# Designing a minibinder against thioredoxin

The target is thioredoxin from Alphaproteobacteria.

Target sequence: MTANCTVLTFRSRRPTHTYGEDIMATVAVTDETFDAEVRSSDVPVVVDFWAEWCGPCKQIGPALEELAAEYDGRIKVAKVDVDSNPNTAAAMGVRGIPALFLFKDGQPISNKTGAAPKAALKKWIEEAI

Starting binder sequence: QFYYYDFYLALLMRKYLGPENPENFEEFKELMRNGTREELLDFYRRMREIFAKRGADPEDLQEVDEFIEELQ

Modelled complex:
């Protein structure tokens, strides 16, 4: 069981854990879970298409974690590893990674290709929500 | 940093070489991590030749050619 999640960690007021969704502000999403996690989300979703072999993708990871925490409850940040989950990125016409999409009400309303500083990512998110 | 990597070649490798092509995918990944421009260019040209021999769509070959031009 990989969910080292204690039940008390859903919406916990203070506690922090080293594993599970309560510690990582971003959510890992697969081709199979994309519709449920992204298209059916009650809040806007920033989708990050990335891969382990992609240096620029890994450079923006910490910024996306910080933004996911900063906007907790107002946005979701979904990370899709395209190395193991290539189909959604391909269907959306992604050529280069990192590729970021902002989904609102089940639709992609904005996108951004390539690594960027946290401030630029924050501005982009705020302009679209 | 502020750049992006081409994901599209990996898709074409899956499409034209098959999803179980570990030697070429491992080379691709290593070149993305540590490859020189010249090594990447050589790899893209080799893939382009293989895709063409396997009857790849002209639009796919055009995309590869555009990226080769960017690397040159």
């Amino acid at each position: 069981m990989t969910a080292n999640c204690t039940v008390l960690t859903f919406r916990s007021r203070r506690p922090t854990h080293t594993y599970g969704e309560d510690i990582m502000a971003t959510v890992a999403v697969t081709d199979e879970t994309f519709d449920a996690e992204v298209r059916s989300s009650d809040v806007p979703v920033v989708v990050d298409f990335w891969a382990e072999w992609c240096g620029p993708c890994k450079q923006i990871g910490p910024a996306l974690e910080e933004l996911a925490a900063e906007y907790d409850g107002r946005i979701k940040v979904a990370k899709v590893d395209v190395d193991s989950n290539p189909n959604t990125a391909a269907a959306m016409g992604v050529r280069g990674i990192p590729a970021l999409f902002l989904f609102k009400d089940g639709q992609p309303i904005s996108n951004k290709t390539g690594a960027a500083p946290k401030a630029a990512l924050k501005k982009w998110i705020e302009e679209a929500i | 940093q502020f750049y992006y990597y081409d994901f599209y070649l990996a898709l074409l490798m899956r499409k034209y070489l098959g999803p179980e092509n570990p030697e070429n995918f491992e080379e691709f990944k290593e070149l993305m991590r540590n490859g020189t421009r010249e090594e990447l260019l050589d790899f893209y040209r080799r893939m382009r030749e293989i895709f063409a021999k396997r009857g790849a769509d002209p639009e796919d070959l055009q995309e590869v050619d555009e990226f080769i031009e960017e690397l040159q």

All structures and outcomes here are computed predictions, not laboratory measurements.

## Round 1

Changing the binder's Tyr4 to Thr, Phe7 to Tyr and Arg14 to Glu appears to impair predicted binding severely. Originally, these helix 1 residues contact the target's Gly96 and Thr113, its hydrophobic patch around Val82 and Ile97, and its Asp83, respectively. The variant has no reliable docking. A buried hydroxyl or an acid facing Asp83 could be responsible, and the starting design remains the current lead.

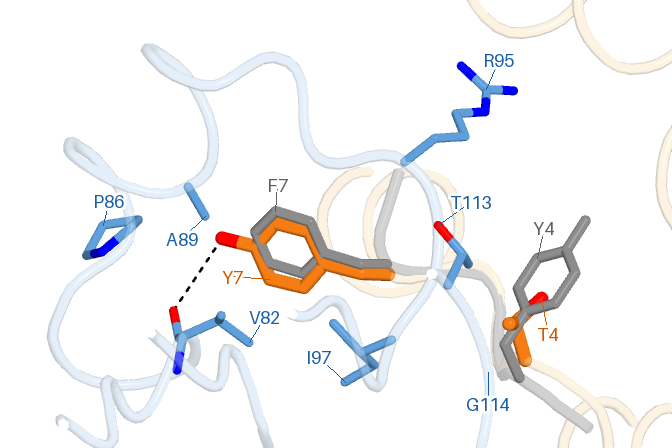
Phe7 to Tyr and Tyr4 to Thr near target Val82, Ile97 and Thr113, with old side chains gray, new ones orange and target residues blue. Only one of the repeated predictions is pictured each time, with dashes for its possible hydrogen bonds; the text goes by what most predictions agree on, which may be fewer bonds.

## Round 2

Asp6 to Ser with Ala10 to Met is a probable improvement in modelled binding. In helix 1, Asp6 only grazes the target and Ala10 makes no lasting contact, whereas both new residues lie against target Trp53. Methionine's longer, nonpolar reach may help, as may removing a charge from the interface. Both replacements are kept.

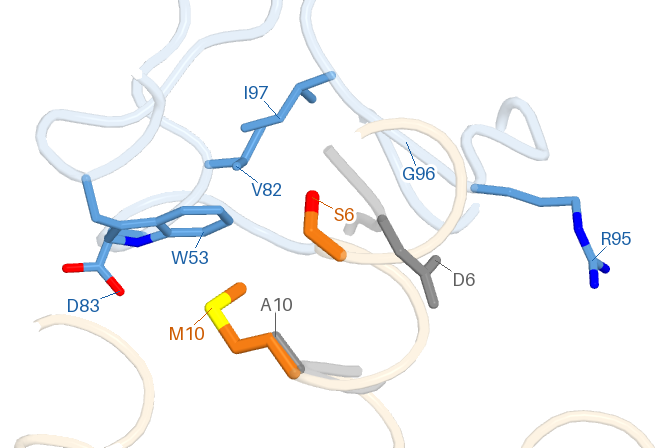
Asp6 to Ser and Ala10 to Met, with target Trp53, Val82 and Arg95.

## Round 3

The variant with Met10 to Tyr, Leu11 to Phe and Phe28 to Arg shows a large loss of predicted affinity. Binder Met10 and Phe28 had rested on target Trp53, and Leu11 on target Ala90; now no convincing complex forms. The new rings may crowd helix 1, and arginine may suit the Trp53 site poorly. The current lead stands.

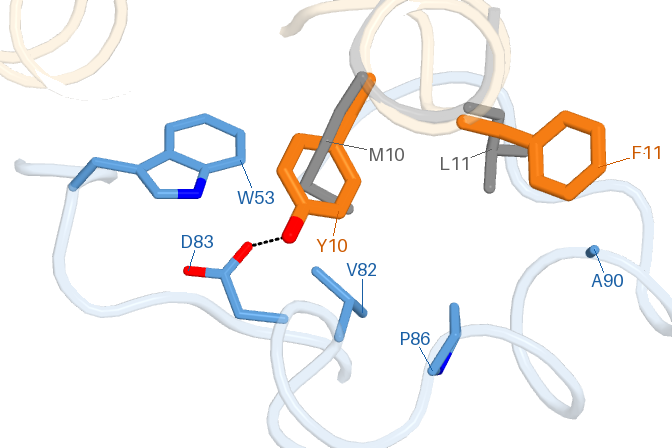
Met10 to Tyr and Leu11 to Phe, with target Trp53, Pro86 and Ala90.

## Round 4

Met32 to Leu, in helix 2, appears to weaken predicted binding. Leucine still meets target Trp53, but binder Phe28 loses that ring and binder Arg33 stops packing against target Glu52. The branched side chain probably fits less easily among its neighbours than flexible methionine, which stays.

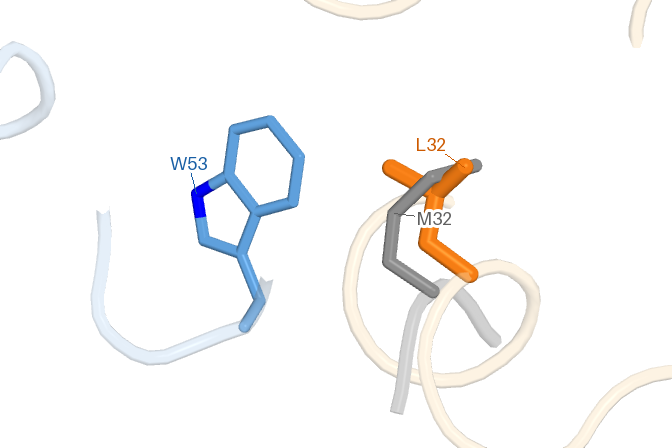
Met32 to Leu beside target Trp53.

## Round 5

For Lys29 to His with Glu63 to Arg, the prediction is a probable impairment. Histidine in helix 2 keeps the contact with target Trp53 but gives up lysine's salt bridge to target Asp83. In helix 4, the charge reversal removes the bridge to target Arg95. Either lost pairing could matter, and neither replacement is kept.

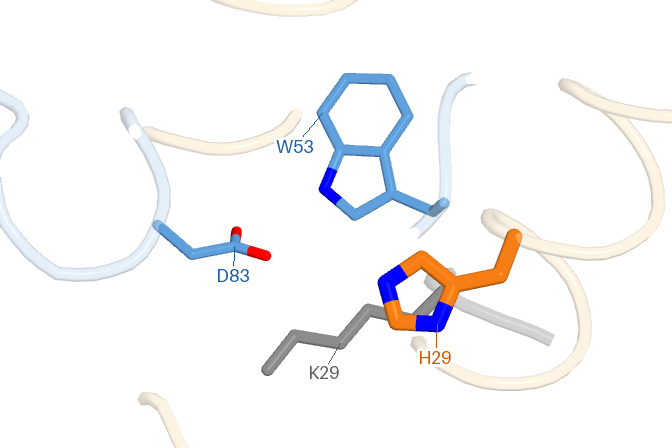
Lys29 to His, with target Trp53 and Asp83.

## Round 6

The Tyr4 to Gly variant gains predicted affinity and becomes the current lead. The backbone hydrogen bond to target Gly96 survives, while the ring's packing against target Thr113 and Gly114 disappears. Lost packing does not itself explain a gain, but less bulk may let the start of helix 1 settle against the target loop.

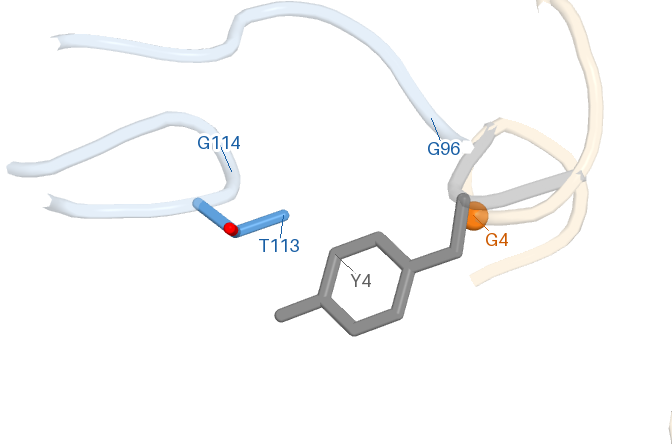
Tyr4 to Gly, with target Gly96, Thr113 and Gly114.

## Round 7

Together, Arg14 to Tyr, Lys29 to Met and Arg33 to Ile appear to damage modelled binding badly. In the current lead, Arg14 hydrogen bonds to the backbone of target Asp83, Lys29 pairs with its carboxylate, and Arg33 pairs with target Glu52. The variant cannot be placed with confidence, plausibly because these acids lose their positive partners, and it is dropped.

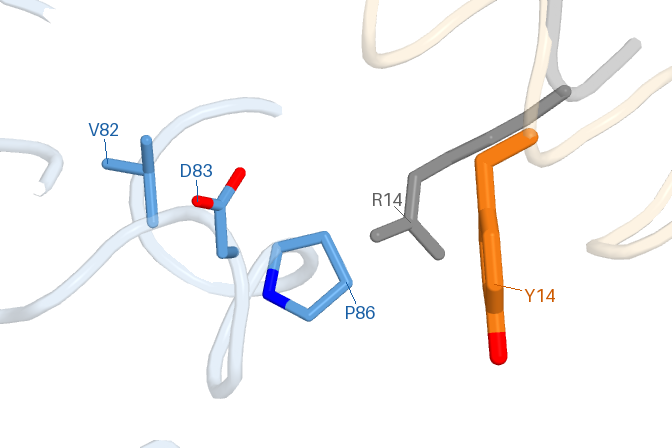
Arg14 to Tyr, with target Val82, Asp83 and Pro86.

## Round 8

Gly4 to Ala with Phe7 to Val is computed as a probable improvement. Their backbone hydrogen bonds, to target Gly96 and Arg95 respectively, persist. Valine keeps the target's Val82 and Val94 but trades Pro86, Ala89 and Ala90 for the stretch from Arg95 to Ile97, while binder Leu11 picks up target Pro86. A compact side chain may seat the helix better along this loop, though alanine could also contribute. Both go forward.

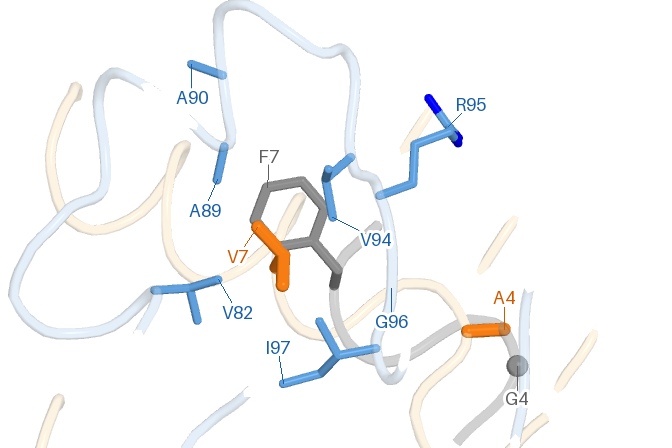
Phe7 to Val and Gly4 to Ala, with target Val82 and Val94 through Ile97.

## Round 9

With Leu11 to Ile and Glu63 to Leu, predicted affinity falls. Isoleucine touches target Ala90 but no longer Pro86, and Leu63 merely brushes target Arg95, where glutamate formed a salt bridge. As in round 5, losing the acid accompanies a setback, although poorer packing at position 11 may share the blame. The current lead is unchanged.

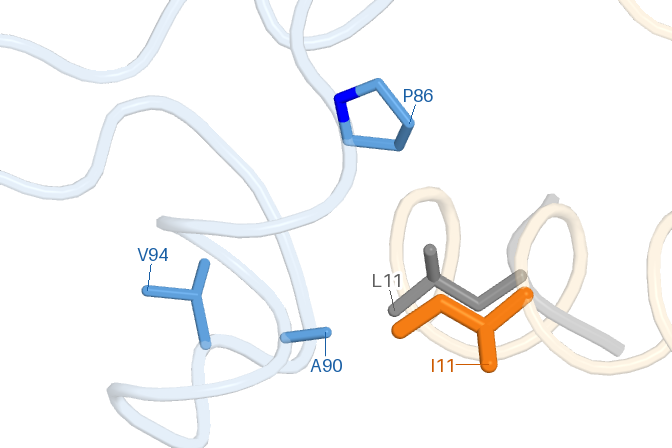
Leu11 to Ile, with target Pro86, Ala90 and Val94.

## Round 10

Tyr5 to Gln, Val7 to Gly and Arg14 to Phe appear to weaken predicted binding greatly. Beforehand, Tyr5 lies on target Arg95, Val7 fills the hydrophobic patch, and Arg14 bonds to the target's Asp83 backbone. Afterwards there is no dependable binding mode. Glycine presumably leaves a cavity, and phenylalanine's ring cannot supply that hydrogen bond. None is retained.

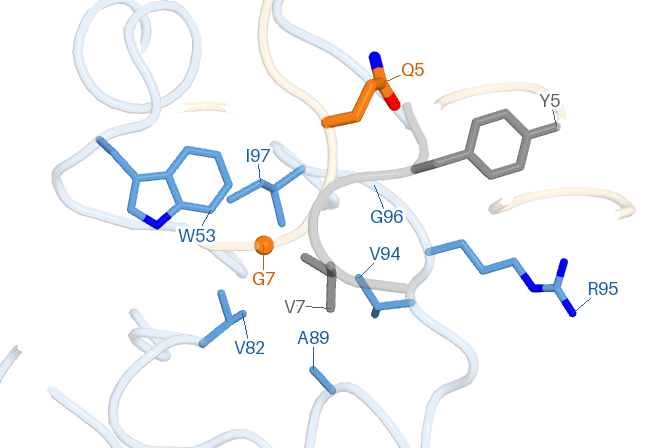
Val7 to Gly and Tyr5 to Gln, with target Val82, Val94, Arg95 and Ile97.

## Round 11

Tyr5 to Asn, Tyr8 to Gln and Phe25 to His bring a probable improvement in computed binding. Both tyrosines had leaned on target Arg95; now Asn5 hydrogen bonds to it, and Gln8 preserves the backbone bond. Smaller polar groups may suit this arginine better. Position 25, in helix 2, has no stable target contact either way, but could act indirectly. All three join the current lead.

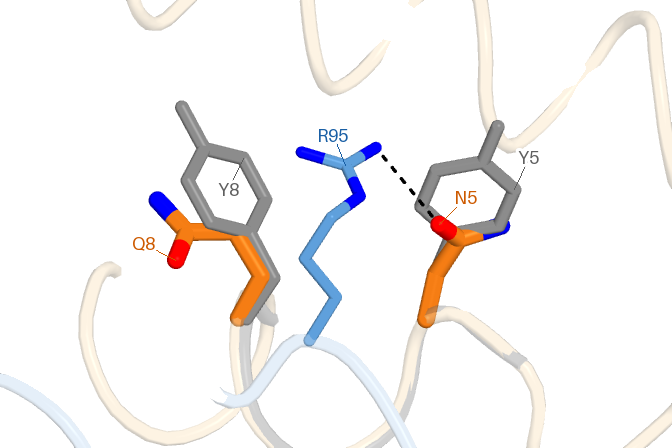
Tyr8 to Gln and Tyr5 to Asn around target Arg95.

## Round 12

The variant carrying Ala4 to Arg, Arg33 to Glu and Phe67 to Tyr suffers a large predicted affinity loss and is discarded. Arg4 retains the backbone bond to target Gly96, and position 67 stays peripheral. Position 33 switches its salt bridge from target Glu52 to target Lys58, while binder Glu63 loses target Arg95. The new pairing may be a poor substitute, or Arg4 may disturb the Arg95 region.

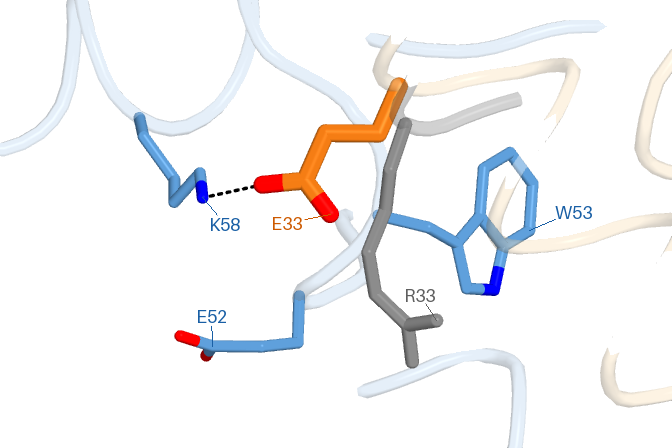
Arg33 to Glu, with target Glu52, Trp53 and Lys58.

## Round 13

Pro22 to Glu, Glu63 to Asp and Phe67 to Met appear to improve predicted binding, and all are carried forward. The shorter acid still bridges to target Arg95, position 67 still only skims it, and position 22 remains off the interface. Binder Arg14 even loses its bond to target Asp83, so the contacts do not explain the gain.

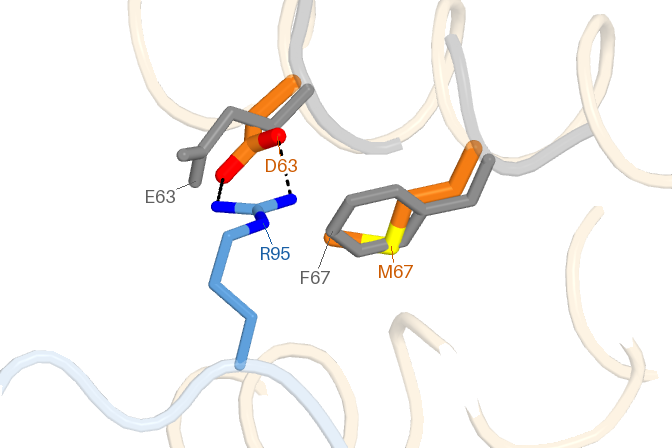
Glu63 to Asp and Phe67 to Met near target Arg95.

## Round 14

Lys29 to Tyr, Arg33 to Gln and Asp63 to Asn give a probable, and large, impairment in modelled binding. Positions 29 and 33 still touch target Trp53, and Tyr29 adds packing on target Glu52. However, the neutral amides lose the salt bridges to target Glu52 and Arg95, suggesting that polarity cannot replace charge here. The current lead holds.

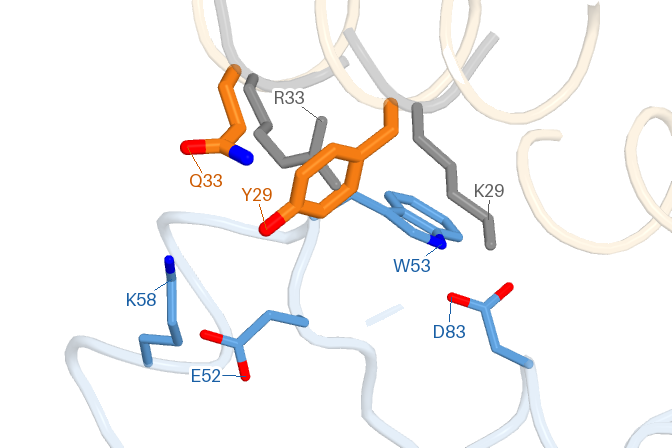
Lys29 to Tyr and Arg33 to Gln, with target Glu52, Trp53 and Asp83.

## Round 15

With Ala4 to Trp, Gln8 to Tyr and Lys29 to Tyr, predicted affinity drops sharply. Ala4 and Gln8 had bonded to the backbone of target Gly96 and Arg95, with Lys29 against target Trp53; the variant finds no trustworthy orientation and is set aside. Earlier leads accommodate Tyr8, so crowding at position 4 or 29 seems the likelier cause.

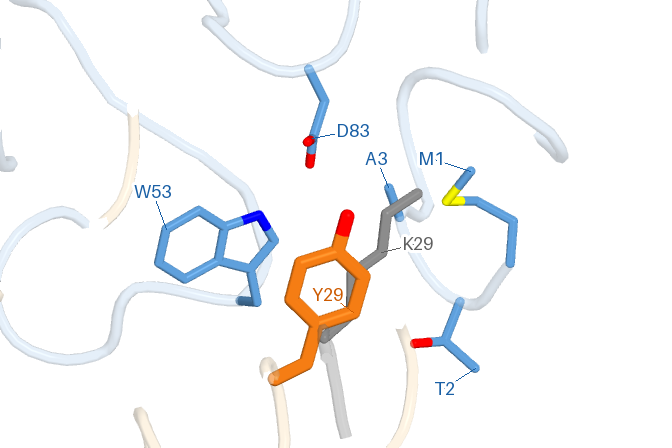
Lys29 to Tyr, with target Trp53 and Asp83.

## Round 16

Gln8 to Trp with Leu11 to Met appears to impair predicted binding. Tryptophan keeps glutamine's contacts with target Arg95, but methionine loses target Pro86 and scarcely reaches Ala90. Binder His25 gains a hydrogen bond to target Asp83, yet binder Val7, Met10 and Phe28 all shed contacts, suggesting looser hydrophobic packing. Neither replacement is adopted.

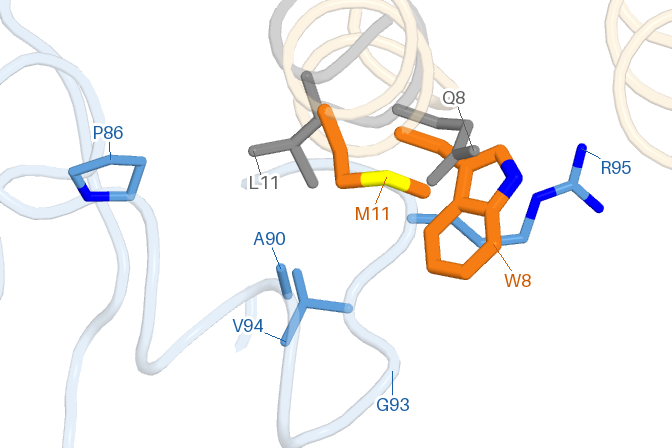
Gln8 to Trp and Leu11 to Met, with target Pro86, Ala90 and Arg95.

## The final design

The best design comes from round 13 and also carries the replacements accumulated through rounds 2, 6, 8 and 11. It forms a confidently modelled interface and is predicted to bind far better than the start.

Final sequence: QFYANSVQLMLLMRKYLGPENEENHEEFKELMRNGTREELLDFYRRMREIFAKRGADPEDLQDVDEMIEELQ

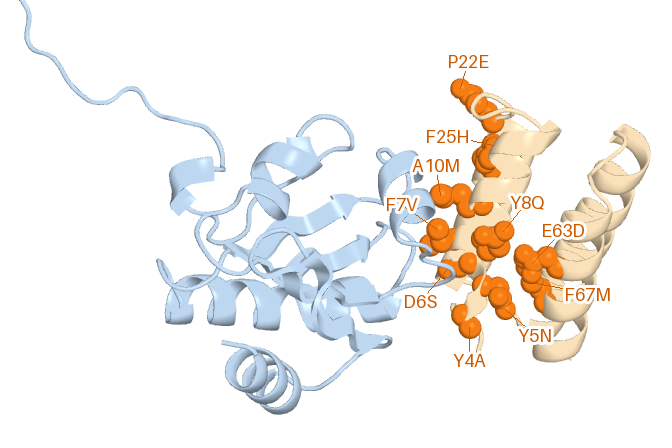
The final complex, with the target pale blue, the binder pale orange and side chains that differ from the start as orange spheres.

## What this target wants

The predictions favor a binder whose first helix begins snugly against the target's Arg95 and Gly96, held by backbone hydrogen bonds. Binder position 4 does best small, as glycine or alanine. The preferred combination has modest polar residues at 5, 6 and 8, with Val7, Met10 and Leu11 covering the target's Val82, Pro86, Ala90, Val94 and Ile97.

Target Trp53 is cradled by binder Phe28, Lys29, Met32 and Arg33, with methionine preferred to leucine at 32. Around this packing, the models favor complementary charges: binder Arg33 for target Glu52, an acid at binder position 63 for target Arg95, and basic residues at binder positions 14 and 29 near target Asp83, although those last pairings are absent from the final model.

The predictions argue against bulk at position 4, stripping away the side chain at 7, disturbing Leu11, and neutralizing or reversing those charges. Only positions 4 and 32 are tested alone, so the other preferences are inferences from combined replacements.